The starting design was a 114-residue nanobody that sat with all three CDR loops against the strands and neighbouring loops of its target, a bacterial glyoxalase/bleomycin resistance/extradiol dioxygenase family protein. Every structure and outcome here was computed, not measured.

The target sequence: MEKLKPYLMFNGDCEEAVNFYKTCFNGEIAILRRYGDSPMEVPETQKNKILHVELQFWGGSILASDQMDSAESSKTANSSIQLSLGFEDPLKMEKTFNCLKQDGQVTMELKEQFWGEKFGMLTDKFGIKWMFNCPKKESA

The starting nanobody, numbered sequentially along its chain: QVQLVESGGGLVQVGGSLRLSCVVSGSDFAYDIVGWYRQAPGKRREMVADIFNFDMTKYAGSVKGRFTISRDNAKKTSYLQMNNVKPEDTGVYYCRLWDGRDYWGQGTQVTVSS

Modelled complex:
Amino acid sequence: MEKLKPYLMFNGDCEEAVNFYKTCFNGEIAILRRYGDSPMEVPETQKNKILHVELQFWGGSILASDQMDSAESSKTANSSIQLSLGFEDPLKMEKTFNCLKQDGQVTMELKEQFWGEKFGMLTDKFGIKWMFNCPKKESA
Amino acid sequence: QVQLVESGGGLVQVGGSLRLSCVVSGSDFAYDIVGWYRQAPGKRREMVADIFNFDMTKYAGSVKGRFTISRDNAKKTSYLQMNNVKPEDTGVYYCRLWDGRDYWGQGTQVTVSS
């Protein structure tokens, strides 16, 4: 089955970020490749940086890497994109929200909205924007 | 099974241009490092160019400004555009893929004649 996988770009803190997400989502790192293990000749400061990593959780994946320079991607990186996390369990949503908000910024408090879902938004400490939604247990 | 097939080699005059292609099968490709290496007679195989995530590139000093590596992820193909070729560019050009393990193509001969 075809799946959309977000690819996140970092400027040297990819490993720290992915380990943070691994903890918050109780996920697994499926692939981790460093610049220093590759055949590329890179400066010593780049050898431990992440060339490519895949974090798997909840039946999906996030891909990520550290950029070697920010010339193309750093300006006005698309602020219209947010990652939406859908939950069936409001307690799991609250736990995940509270984990991801650490040293970040809550942009919408986690609370029931006029459309009937519990909803919240935050920007995490690495600058990734997250949305959280959990419908009330209504029959479909 | 990962397989690499190079093409586009041949005879080219000094100052001329040539484009090499490497078609890759059996890999995800888009997240792998793809490179071009060359070996002149009696010399060790040397890196010419690498391309990796989001078309970030590295070049050997001897080819910088003259050669351009690129990739087409939809076709799982890497290209080496060789411009303003010099006699010292003569050799067998090998495609390399790295996905945590190394894979090599069979090589394609490039001969620069005056």

In CDR1, Tyr31 lay against target Tyr7, His52 and Leu63, while Asp32 formed a salt bridge with target Arg33. Binder Ile33, Asp50, Phe52 and Lys58 gathered around target Met40. From CDR3, Arg96 rested on target Pro39, and Trp98 spanned target Arg33, Asp37, Ser38 and Pro39.

The first step, p.Tyr31Asp + p.Ile33Val + p.Lys58Tyr, appeared to disfavor predicted binding. It put a charge where the binder's Tyr31 ring had been and reshaped two neighbours of target Met40. The variant could not be placed reliably, so no single edit could be blamed. The starting design remained the incumbent, the best so far.

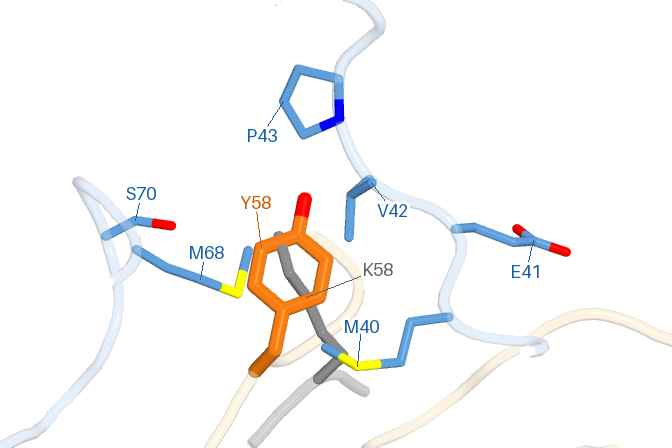
Here is p.Lys58Tyr near target Met40 and Glu41, with the old side chain gray, the new one orange and target residues blue. Throughout, dashed lines are the polar contacts of just the one model drawn; only those that persist from model to model count as bonds in the text.

With p.Tyr31His + p.Arg96His + p.Asp99Glu swapped in, the nanobody ended up a weaker predicted binder. The original residues had touched the target's Tyr7 patch, Pro39 and Arg33, respectively. Their replacements had no dependable pose, leaving the cause unresolved.

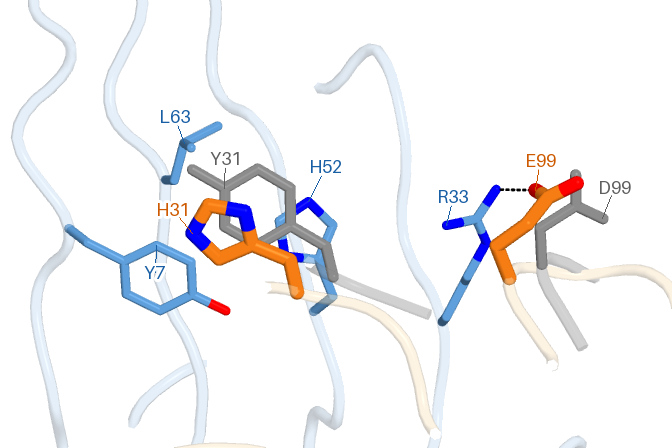
The edits p.Tyr31His + p.Asp99Glu appear with target Tyr7, Arg33, His52 and Leu63.

Introduced alone, p.Trp98Gln compromised the modelled affinity. Tryptophan had covered target Arg33 and the stretch from Asp37 to Pro39, and with glutamine the binder's position became uncertain. A smaller, flexible amide probably could not replace that broad ring.

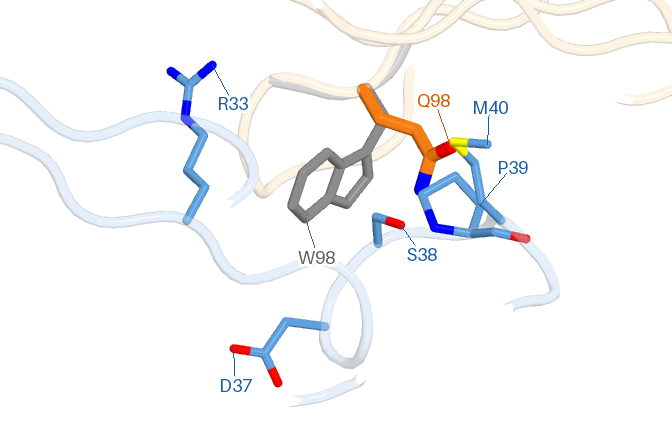
The p.Trp98Gln variant is laid onto the earlier pose beside target Arg33, Asp37, Ser38 and Pro39.

Checked computationally, p.Tyr31Thr + p.Phe54Met + p.Met56Ile looked like a downgrade. It removed two aromatic rings from around target Tyr7 and changed the residue touching target Met68. No trustworthy pose emerged to show which mattered.

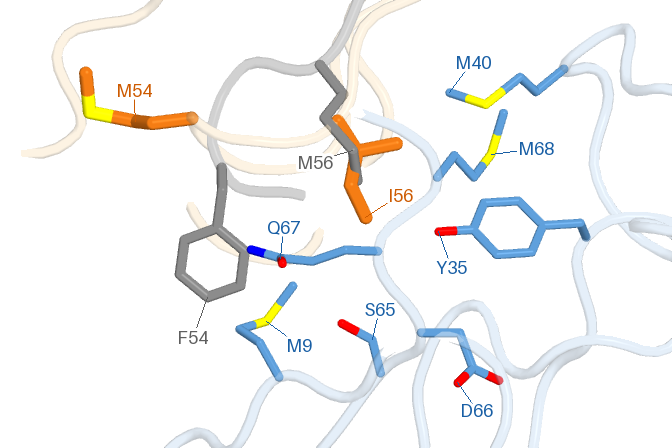
This view shows p.Phe54Met + p.Met56Ile near target Met9, Gln67 and Met68.

Taken on its own, p.Asn53Leu appeared to favor predicted binding, and it entered the incumbent. Asparagine had hydrogen-bonded to target Tyr7, whereas leucine lay against it. This spot may suit a nonpolar side chain, since a polar group must give up water before making an interface hydrogen bond.

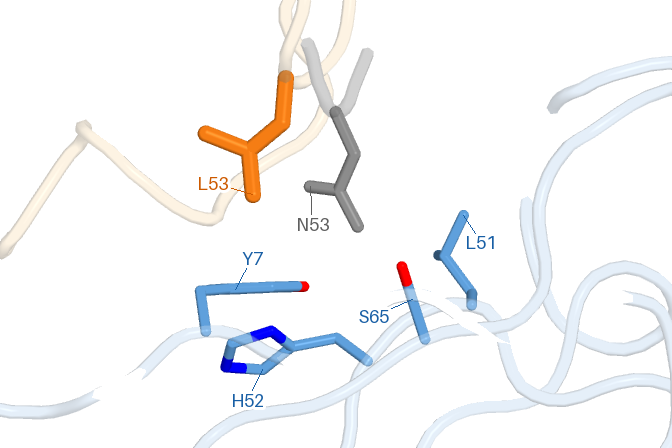
The edit p.Asn53Leu is drawn with target Tyr7, Leu51, His52 and Ser65.

Swapping in p.Lys58Asn made a stronger predicted binder, and it too was kept. In the incumbent, lysine had hydrogen-bonded to the backbone of target Glu41. Asparagine only grazed target Met40 and Glu41, and binder Phe54 lost touch with target Tyr7. These contacts did not explain the gain.

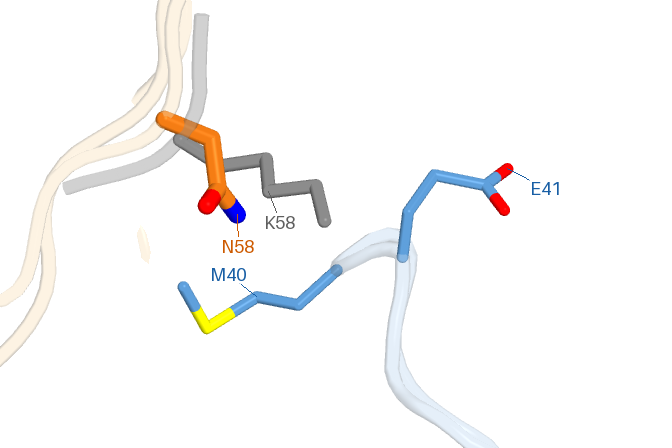
Here p.Lys58Asn appears beside target Met40 and Glu41.

Introduced together, p.Asp50Arg + p.Phe54Leu lowered the expected affinity. Where aspartate had touched target Met40, arginine also reached Pro39 and Glu41, hydrogen-bonding to the former's backbone and forming a salt bridge with the latter. Binder Leu54, however, lost phenylalanine's contact with target Met9. Extra contacts did not guarantee a better design, and neither edit's effect was isolated.

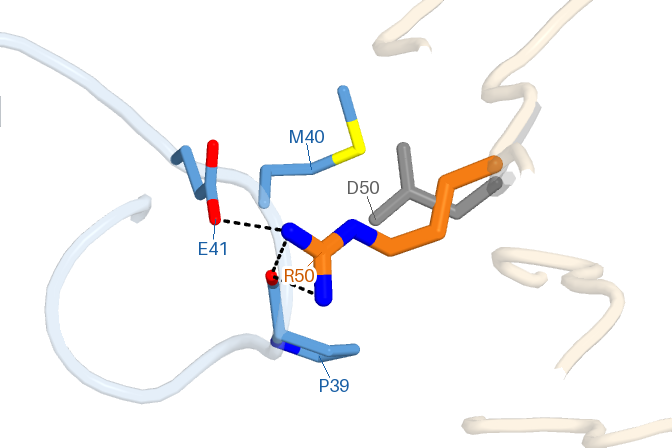
The edit p.Asp50Arg is shown with target Pro39, Met40 and Glu41.

In the next step, p.Arg96His + p.Asp99Leu + p.Gly100Glu looked like a large computed downgrade. These CDR3 positions had faced target Pro39 and Arg33, and the variant had no reliable placement. Losing arginine's reach or glycine's flexibility could have contributed.

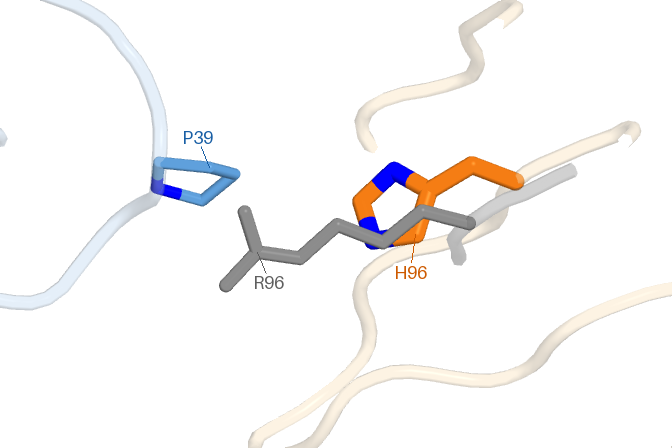
This close-up shows p.Arg96His and target Pro39.

Taken as a pair, p.Phe54Glu + p.Asp99Ser appeared to favor modelled binding, and both were carried forward. Binder Glu54 made no lasting contact in place of the one with target Met9, while Ser99 kept the backbone hydrogen bond to target Arg33. Elsewhere, binder Met56 gained target Gln67, and binder Trp98 gained target Leu51. The ring at position 54 was thus dispensable here, although either edit might have brought the gain.

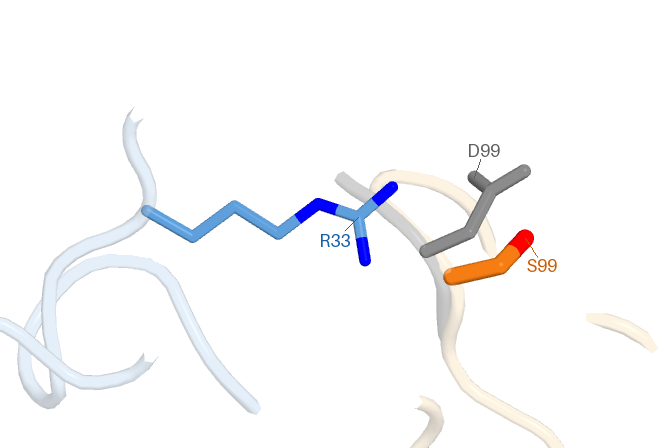
Here p.Asp99Ser is drawn beside target Arg33.

With p.Ile33Val + p.Ile51Leu + p.Thr57Val swapped in, the design became a stronger predicted binder and the new incumbent. Binder Val33 kept target Met40 but traded target Leu51 for Pro39; the other two new residues only brushed the surface. Binder Asp50 and Phe52 left target Met40, Phe52 gained target His52, and binder Asn58 settled against target Glu41. The benefit may have come from this overall reseating.

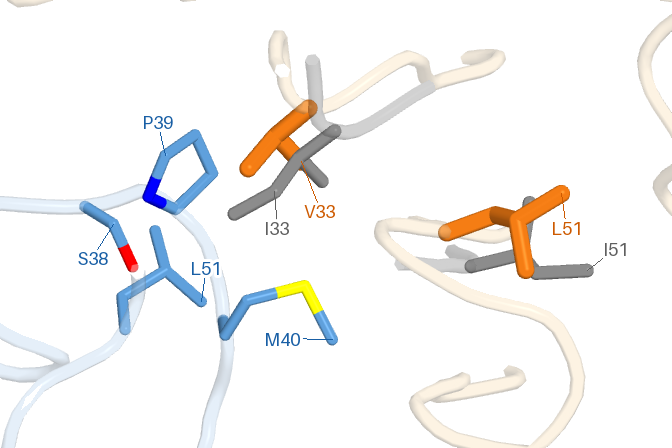
The edits p.Ile33Val + p.Ile51Leu appear with the target's Ser38, Pro39, Met40 and Leu51.

Introduced into that incumbent, p.Arg96Phe severely compromised predicted affinity. Like arginine, phenylalanine lay on target Pro39. Binder Asp50 regained target Met40, but binder Met56, Asn58 and Ser99 lost their respective interactions with target Gln67, Glu41 and Arg33. Covering the proline was apparently not enough.

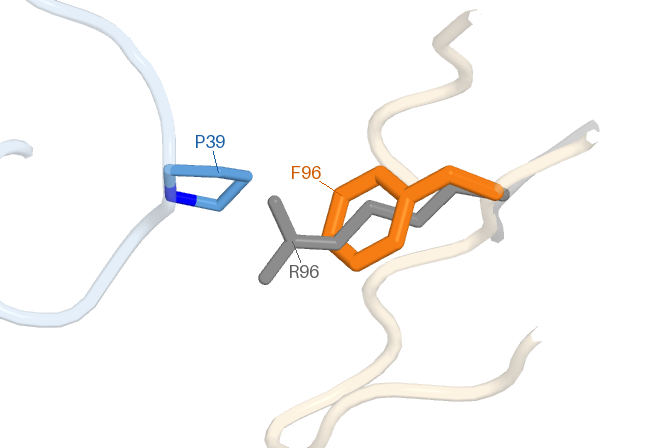
This view shows p.Arg96Phe beside target Pro39.

Checked computationally, p.Arg96Asn looked like a downgrade. The shorter side chain scarcely reached target Pro39, which binder Val33 also lost. A new hydrogen bond from binder Ser99 to target Arg33 evidently did not compensate.

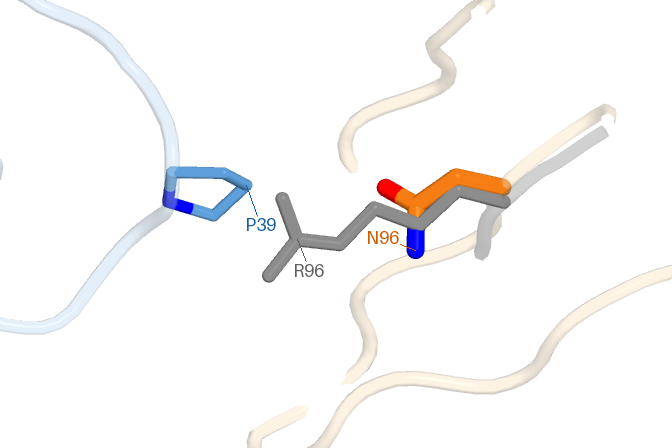
The edit p.Arg96Asn is drawn with target Pro39.

Taken on its own, p.Tyr31Ser appeared to strongly disfavor predicted binding. Serine kept target His52 and made a backbone hydrogen bond to target Arg33, but gave up target Tyr7 and Leu63. Contacts with target Gln67 and Leu51 also vanished elsewhere. The tyrosine's bulk probably helped seat the binder on the strands.

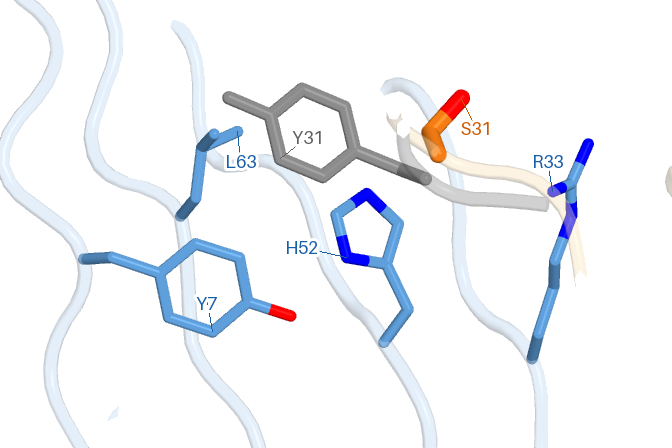
Here p.Tyr31Ser appears among target Tyr7, Arg33, His52 and Leu63.

Swapping in p.Phe52Ser + p.Ser99Ile left a far weaker predicted binder. Phenylalanine had lain against target Leu51 and His52, and binder Ser99 had made the backbone hydrogen bond to target Arg33. The new pose was uncertain, so either a lost ring or added bulk could have been responsible.

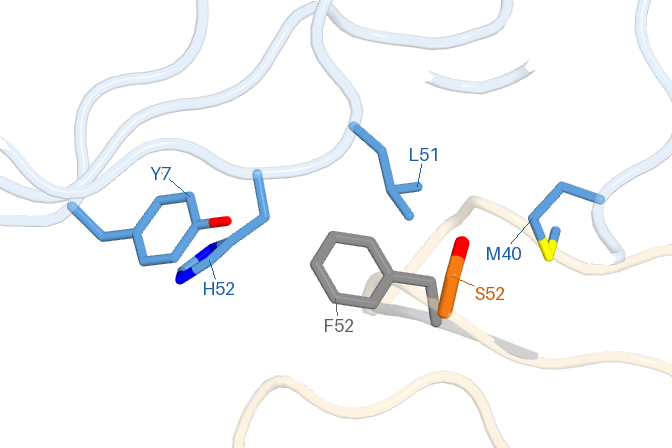
The variant carrying p.Phe52Ser is laid onto the earlier pose near target Tyr7, Met40, Leu51 and His52.

Introduced together, p.Tyr31His + p.Gly100Thr reduced the modelled affinity. Histidine kept target His52 and Leu63 and made a backbone hydrogen bond to Arg33, but missed Tyr7. Threonine, like glycine, only skimmed target Arg33. The missing Tyr7 contact was a plausible cause, though threonine may also have strained the loop.

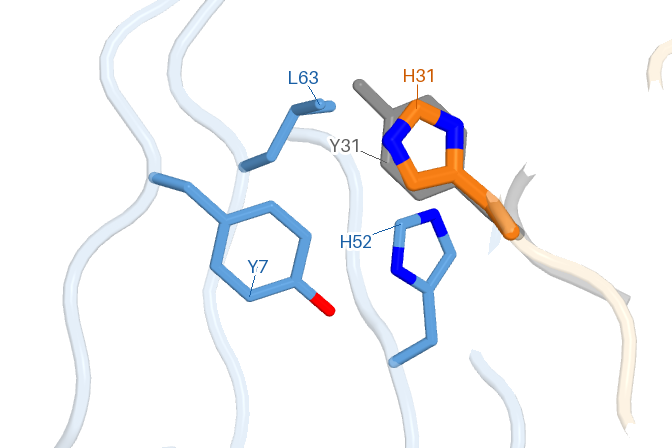
This close-up shows p.Tyr31His with target Tyr7, His52 and Leu63.

Checked computationally, p.Arg96Ile looked like a large downgrade. Isoleucine left target Pro39 without finding another stable partner, and binder Val33, Met56 and Asn58 lost contacts with target Pro39, Gln67 and Glu41, respectively. Arginine seemed to support the fit well beyond its own contact.

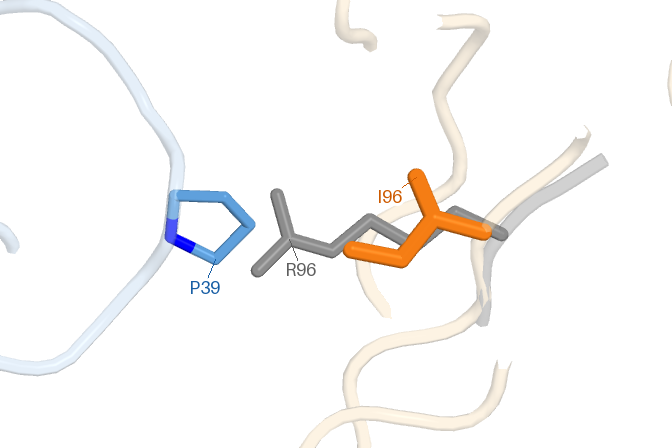
The edit p.Arg96Ile appears beside target Pro39.

The best design therefore carried p.Ile33Val + p.Ile51Leu + p.Asn53Leu + p.Phe54Glu + p.Thr57Val + p.Lys58Asn + p.Asp99Ser. It was predicted to be far better than the start, with a confidently modelled interface.

Its sequence: QVQLVESGGGLVQVGGSLRLSCVVSGSDFAYDVVGWYRQAPGKRREMVADLFLEDMVNYAGSVKGRFTISRDNAKKTSYLQMNNVKPEDTGVYYCRLWSGRDYWGQGTQVTVSS

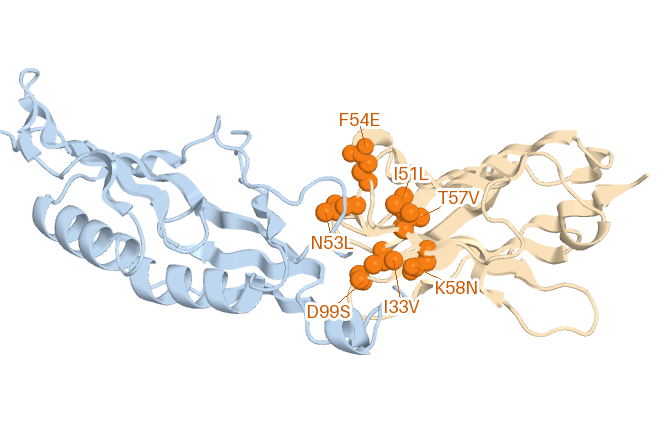
The whole final complex shows the target in pale blue, the binder in pale orange and side chains changed from the start as orange spheres.

What, then, did this target want? On its strands, the predictions favored aromatic and nonpolar side chains: binder Tyr31 against target Tyr7, His52 and Leu63, binder Phe52 against target Leu51 and His52, and binder Leu53 against target Tyr7 and Met9. Around target Pro39, they favored the binder's broad Trp98 and long Arg96, with Val33 alongside.

At target Arg33, the favored design kept a salt bridge from Asp32 and a backbone hydrogen bond from Ser99. Its Asn58 hydrogen-bonded to the backbone of target Glu41, and its Met56 lay on target Gln67 and Met68. Binder Asp55 sat near the like-charged target Glu72, a possible liability left untested.

The predictions argued against shrinking binder Tyr31 or Trp98, and against replacing Arg96, whether with an aromatic, aliphatic or short polar residue. They generally favored preserving the fit across these surfaces over gaining an isolated hydrogen bond.